Biochemist: How does this 66-residue minibinder sit on its target, the outer membrane lipoprotein Blc from Methylocystis?

Target: MHYRQGFFALMTCMATLASSNSAVAQGVKPIDPSRFYKGVWLEVARRPMWITDGCVVGTTQYTRGAQPNEVRVRDACRKAGPSGAETVLEGVAEILDPGVNRKLEVQYNPLLRVRYDIVDYAKDYSWFIGISSTLDNLFIYTRRPPTKDRLRALVNRARGLGYDTSTLEFPWGPAN

Starting design: MIRFSAGDYRVEITFREYEENGKRQYEIEVRVYDDNNKELAYIRVRSRSPAELFEEFFKLLFLFVR

Here is the predicted structure of the unmutated complex.
Amino acid sequence: MHYRQGFFALMTCMATLASSNSAVAQGVKPIDPSRFYKGVWLEVARRPMWITDGCVVGTTQYTRGAQPNEVRVRDACRKAGPSGAETVLEGVAEILDPGVNRKLEVQYNPLLRVRYDIVDYAKDYSWFIGISSTLDNLFIYTRRPPTKDRLRALVNRARGLGYDTSTLEFPWGPAN
Amino acid sequence: MIRFSAGDYRVEITFREYEENGKRQYEIEVRVYDDNNKELAYIRVRSRSPAELFEEFFKLLFLFVR
């Protein structure tokens, strides 16, 4: 068993690596960019950051750009309440993994590029969970304001994926 | 509008004061362009309070000066 698996695994690995490792090993359905990277997402949970301190009712709006993998991003929020100061920040993003469409790099200015990964999402594109290695952050987005039970379920789902949810803020209202 | 160059970048800053639904609003916009006129950055802040406007504006500017 041992040396048979060793020799076979080496020969199979070389052939398998040549033919299948990049595509088949993932087993994850790709995001449809025409549905996902379009319209408005509500930022219903995030980890705290200085730049978003006091941000409520945060949104990210996606528009497809001129190039196939280009996404225009418009981030907006209100400070200290829904009637407070509006802040808007726009960036141009690239989908880094065309065909899978789960990795986005947003350039907000010449000095600031932020990497985002979509780590989970609803099949009907009603919600997604994302992370940013650049920001060391965890985000939950929905298309519409969630019920408290729905928000709690999404937080539990993020925790089940292995992410620390203990410091999440809820810019559209708490789970409880 | 204030326009100036910073190295290879052109920066435009617009301050506006206007009424919306009977209430005074204040707005600052910043646009940054490269030497090919490609827009590289955009910021907007709106507030009914000038003090709040500039506080939030300077927080966002911090993203551009690093």
């Amino acid at each position: 068993m041992h040396y048979r698996q060793g020799f076979f695994a080496l020969m199979t690995c070389m052939a398998t690596l040549a033919s299948s490792n990049s595509a088949v090993a993932q087993g994850v359905k790709p995001i449809d960019p025409s549905r996902f990277y379009k319209g408005v997402w509500l930022e219903v949970a995030r980890r705290p950051m200085w730049i978003t301190d006091g941000c409520v009712v945060g949104t990210t709006q996606y528009t497809r750009g001129a190039q196939p993998n280009e996404v225009r991003v418009r981030d907006a929020c209100r400070k200290a309440g829904p009637s407070g100061a509006e802040t808007v920040l726009e960036g141009v993003a690239e989908i880094l993994d065309p065909g899978v469409n789960r990795k986005l790099e947003v350039q907000y200015n010449p000095l600031l590029r932020v990497r985002y990964d979509i780590v989970d999402y609803a099949k009907d594109y009603s919600w997604f969970i994302g992370i940013s290695s650049t920001l060391d952050n965890l985000f939950i987005y929905t298309r519409r304001p969630p019920t408290k039970d729905r928000l709690r379920a999404l937080v539990n789902r993020a925790r089940g994926l292995g992410y620390d949810t203990s410091t999440l803020e809820f810019p559209w209202g708490p789970a409880n | 509008m204030i326009r100036f160059s910073a190295g290879d970048y052109r920066v435009e800053i617009t301050f506006r004061e206007y009424e919306e639904n009977g209430k005074r609003q204040y707005e600052i916009e910043v646009r940054v362009y490269d030497d090919n006129n490609k827009e590289l950055a955009y910021i907007r802040v709106r507030s009914r309070s000038p003090a709040e406007l500039f506080e939030e504006f300077f927080k966002l500017l911090f993203l551009f000066v690093r």

Structural biologist: The binder's fourth strand pairs with a target strand through backbone hydrogen bonds to E86, V88 and E90. Its helix rests against target W50, I51 and K79. All structures and binding effects here are predictions, not measurements, and may be mistaken.

Biochemist: Call the best design so far the parent. Do the binder edits I43→Q, R44→T and E52→F improve complementarity?

Structural biologist: No, predicted binding is far worse. The parent's I43 touches target L89, R44 forms a salt bridge with target E86, and E52 meets target A85. The edited binder has no reliable placement, so the cause is unclear.

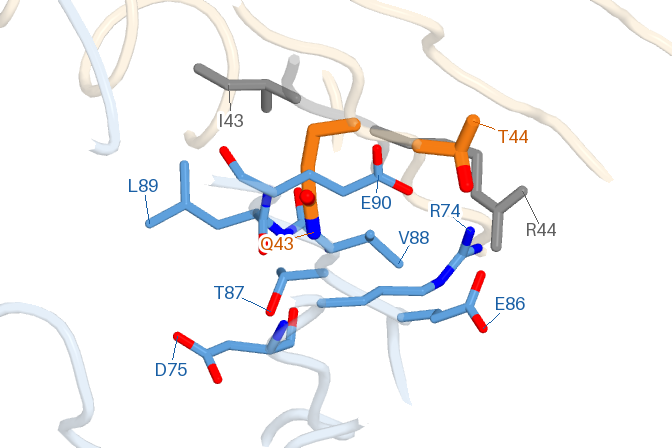
R44→T and I43→Q overlaid on the parent's pose near target E86, V88 and L89, with old side chains gray, new ones orange and target residues blue. Dashes in these pictures mark polar contacts in a single prediction; the text follows the consensus of the predictions, so the two can differ.

Biochemist: Could Y42→D, R44→Y and S47→I cost the binder some grip?

Structural biologist: Yes, the modelled grip loosens greatly, and no dependable pose emerges. The original residues touch target A85, E86, V88 and E90. Aspartate beside target E90 might be repelled, though no edit is isolated.

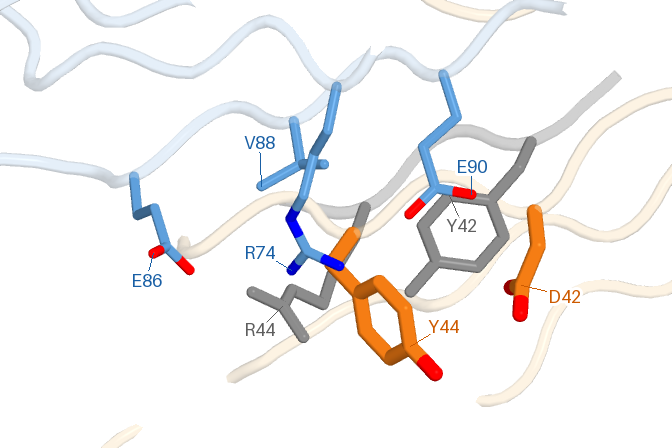
R44→Y and Y42→D overlaid on the parent's pose near target E86, V88 and E90.

Biochemist: Suppose A41→S, Y42→L and E56→D were present. Would this be a poorer binder?

Structural biologist: Yes, a far poorer one is predicted. S41 hydrogen-bonds to the target's Y108 backbone, L42 loses tyrosine's contact with target V88, and the shorter D56 keeps the salt bridge to target K79 but not the packing. The pose shifts, losing contacts with target A85.

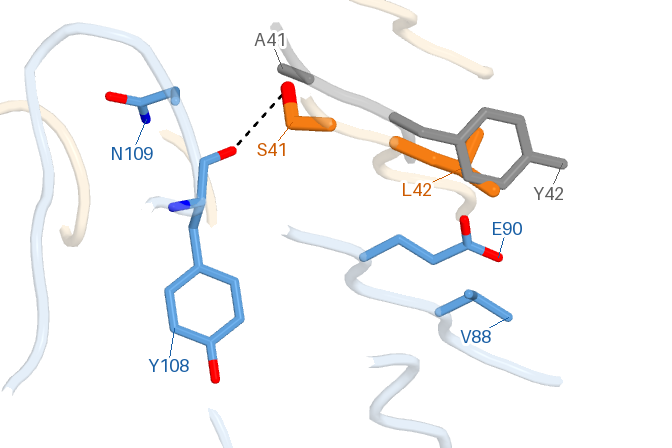
Y42→L and A41→S with target V88, E90, Y108 and N109.

Biochemist: Suppose E39→Q and Y42→L were introduced. What would happen to binding?

Structural biologist: It is expected to improve, and this becomes the parent. Q39 removes a negative charge near target E90, plausibly easing repulsion, and its backbone hydrogen-bonds to target R72. L42 preserves the strand pairing, while binder K38 gains a salt bridge to target E70.

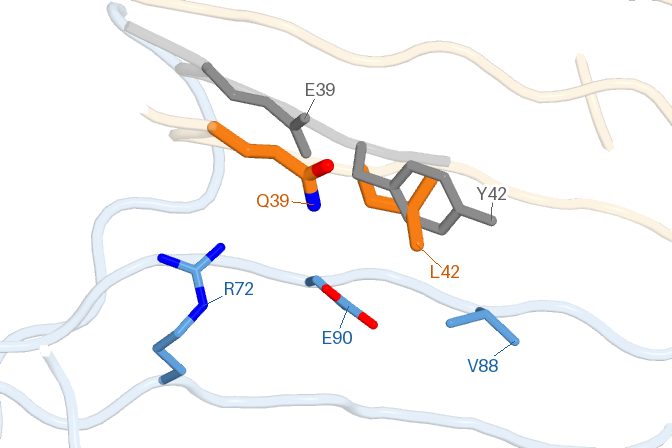
Y42→L and E39→Q with target R72, V88 and E90.

Biochemist: Do K38→Y and A41→S compromise recognition?

Structural biologist: No, predicted recognition improves, and both carry forward. Y38 trades lysine's salt bridge for packing on target A66 and E70, with hydrogen bonds to target E70, R72 and the A66 backbone. S41, like alanine, only grazes the target, so tyrosine seems the likelier contributor.

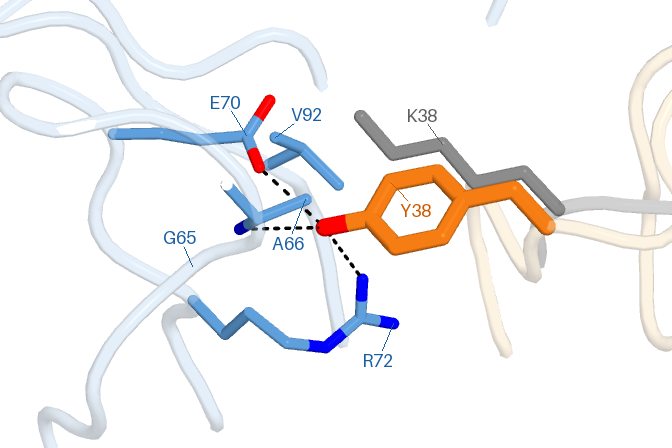
K38→Y with target A66, E70, R72 and V92.

Biochemist: Do K59→W and L60→I improve the fit?

Structural biologist: No, computed binding worsens sharply. W59 rests on target W50 as lysine does, but I60 loses leucine's contact with target I51. Binder V45 and L63 also lose interactions, suggesting that added bulk or altered branching unsettles the helix.

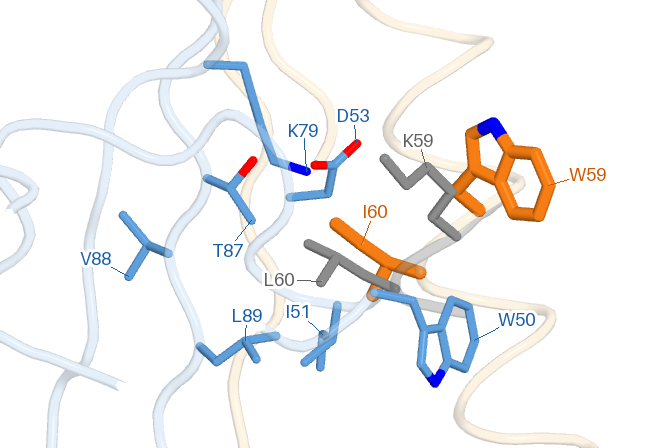
K59→W and L60→I with target W50, I51, K79 and T87.

Biochemist: Could L42→F, R46→K and L60→V loosen the grip?

Structural biologist: Yes, the predicted grip loosens. F42 reaches target V88, but K46 loses arginine's salt bridge to target E86, and the smaller V60 scarcely reaches target I51 and T87. Either loss could matter.

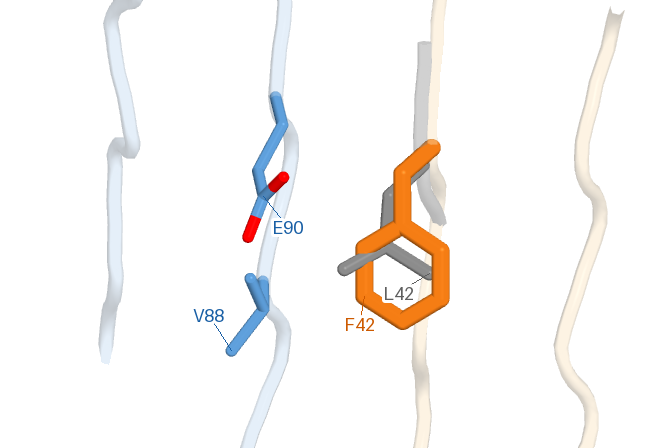
L42→F with target V88 and E90.

Biochemist: With L40→R and I43→L, would it be a poorer binder?

Structural biologist: No, it is predicted to be about as good, so the parent stays. R40 settles against target V92 and L43 against target L89, firming up marginal contacts without evident benefit.

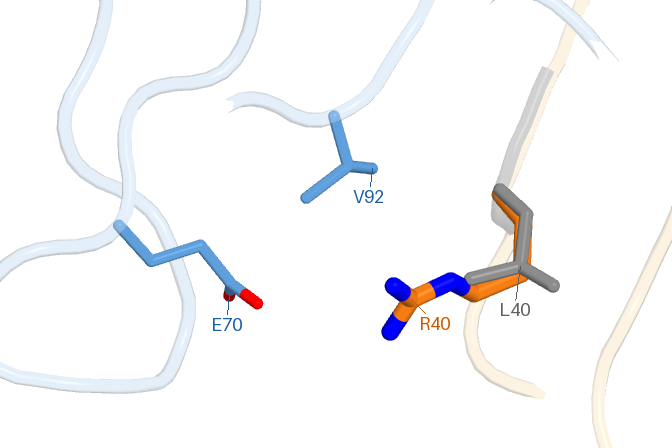
L40→R near target E70 and V92, with the parent overlaid on the new pose.

Biochemist: What would I43→L and R44→Q do to binding?

Structural biologist: Little change is expected, and neither is kept. L43 again meets target L89. Q44 retains the backbone bond to target V88 and removes a positive charge near target R74, but gives up packing on V88. Those effects may cancel.

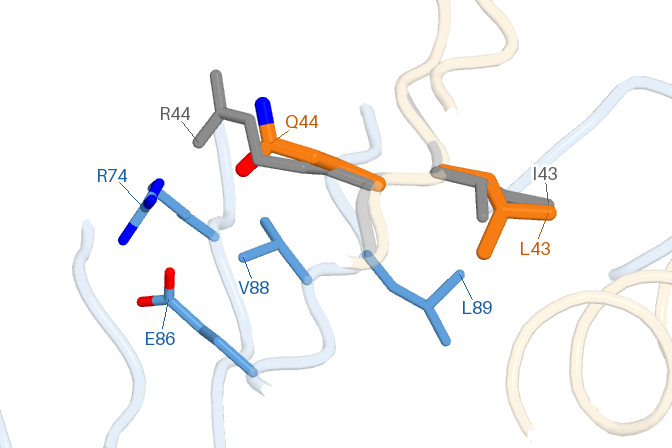
R44→Q and I43→L with target R74, E86, V88 and L89.

Biochemist: Do R46→L, E52→N and F64→W compromise recognition?

Structural biologist: No, modelled recognition is essentially unaffected, and the parent stands. L46 replaces the salt bridge to target E86 with packing. Position 52 moves from target A85 to S83, and position 64 from target N109 to L112. A new backbone bond between binder R48 and target S83 may help compensate.

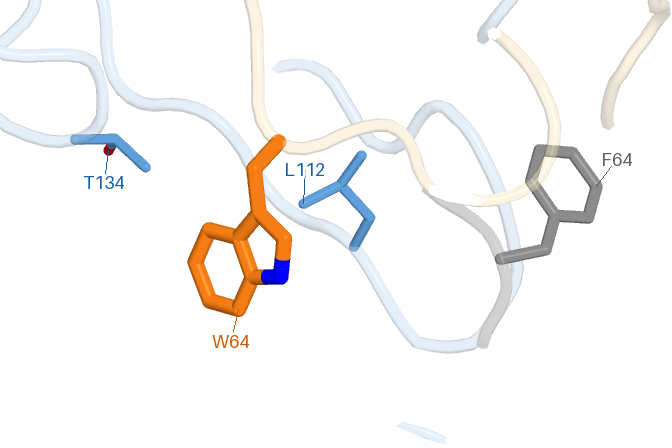
F64→W near target L112 and T134, with the parent overlaid on the new pose.

Biochemist: Do L40→R, R44→Y and F62→E improve complementarity?

Structural biologist: Yes, predicted binding improves, giving a new parent. Y44 lies across target E86 and V88, keeping the backbone bond without arginine's charge near target R74. R40 gains packing on target V92, and E62 still touches target W50. A broad, neutral ring plausibly suits position 44, but the gain belongs to the edits together.

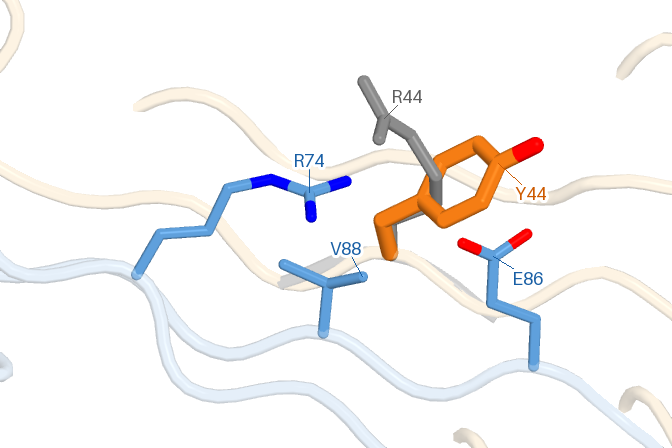
R44→Y with target R74, E86 and V88.

Biochemist: Could V32→S and Y44→R cost some grip?

Structural biologist: Yes, the computed grip weakens. R44 loses the packing on target E86 and returns a positive charge beside target R74. That supports tyrosine here, although S32, which like valine makes no steady target contact, could disturb the binder's own sheet.

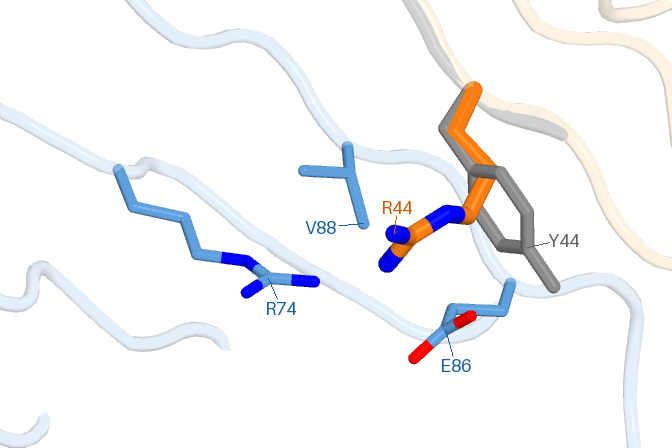
Y44→R with target R74, E86 and V88.

Biochemist: Suppose I43→L and V65→L were present. Would binding be poorer?

Structural biologist: No, it is predicted to be much as before, and the parent remains. L43 contacts target L89, which isoleucine only brushes. Neither residue at binder position 65 steadily engages the target.

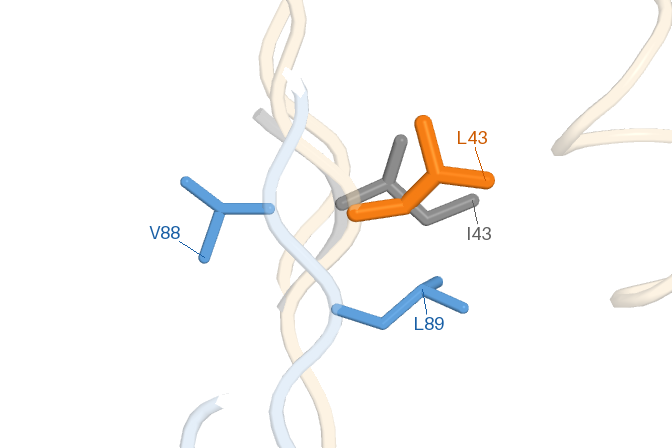
I43→L with target V88 and L89.

Biochemist: What would happen with R46→D and E62→V?

Structural biologist: Binding is expected to weaken greatly, with no trustworthy pose. The parent's R46 pairs with target E86, so aspartate could turn attraction into repulsion, despite target R78 nearby. Replacing E62, which touches target W50, may also contribute.

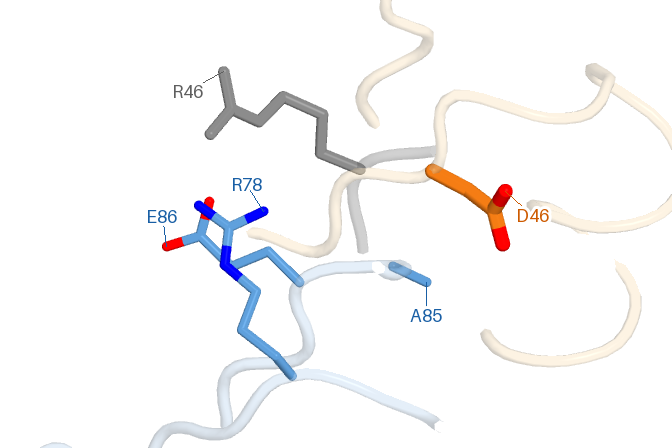
R46→D overlaid on the parent's pose near target R78, A85 and E86.

Biochemist: Do A6→I, I43→L and L63→F compromise recognition?

Structural biologist: No, predicted recognition is about the same, and none carries forward. F63 keeps leucine's contacts with target I51 and L112 and adds target L89 and Y108. L43 also meets L89, while position 6 stays off the interface. The contacts don't explain why the extra packing brings no gain.

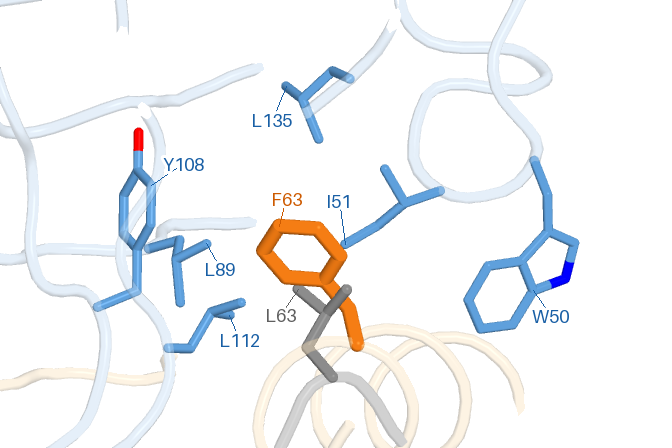
L63→F with target I51, L89, Y108 and L112.

Biochemist: Do R40→F and V45→H improve the fit?

Structural biologist: No, modelled binding is far worse, and the binder cannot be placed reliably. In the parent, R40 lies against target V92 and V45 against target T87. Histidine may be too large or polar for valine's spot, but either edit could be responsible.

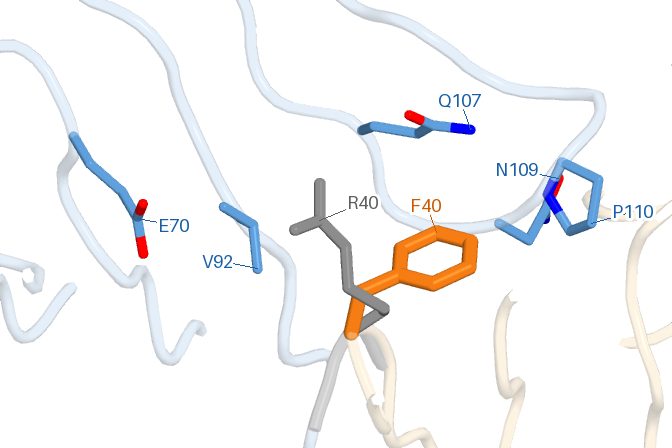
R40→F with target E70, V92, Q107 and P110.

Biochemist: Which design comes out best overall?

Structural biologist: The one carrying K38→Y, E39→Q, L40→R, A41→S, Y42→L, R44→Y and F62→E. It is predicted to bind far better than the start, with a confidently modelled interface.

Final design: MIRFSAGDYRVEITFREYEENGKRQYEIEVRVYDDNNYQRSLIYVRSRSPAELFEEFFKLLELFVR

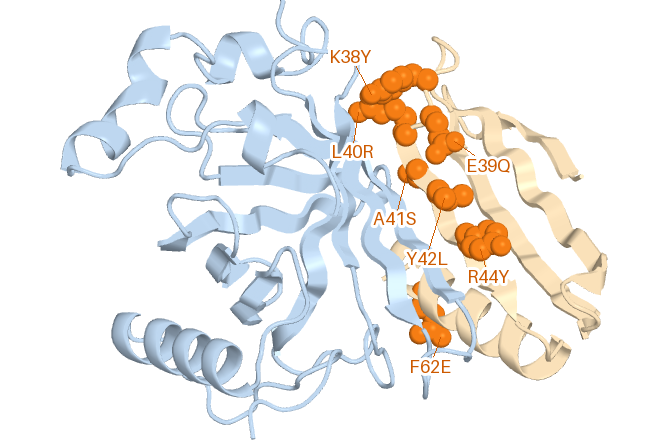
The final complex, with the target pale blue, the binder pale orange and side chains that differ from the start as orange spheres.

Biochemist: So what does this target want from a binder?

Structural biologist: The predictions favor a strand whose positions 42, 44 and 46 pair with the backbone of target E90, V88 and E86. Its side chains face mixed charges, which leucine at 42, tyrosine at 44 and arginine at 46 appear to suit, though one design tolerates leucine at 46. In the preceding loop, they favor tyrosine at 38, packing and hydrogen-bonding around target E70, and neutral glutamine at 39. Yet L42, Y44 and S41 each also occur in a design predicted to be far worse, so accompanying edits matter.

On the binder's helix, they favor leucine at 60 against target I51, a hydrophobic residue at 63 against target I51 and L112, and glutamate at 56, long enough to both pack and pair with target K79. Extra packing from leucine at 43 brings no evident gain.

The predictions argue against acidic residues at binder positions 39, 42 and 46, near the target's glutamates, against shortening 56 or 60, and against polar replacements at 43 or 45. Those warnings are inferences, since each comes from edits made together.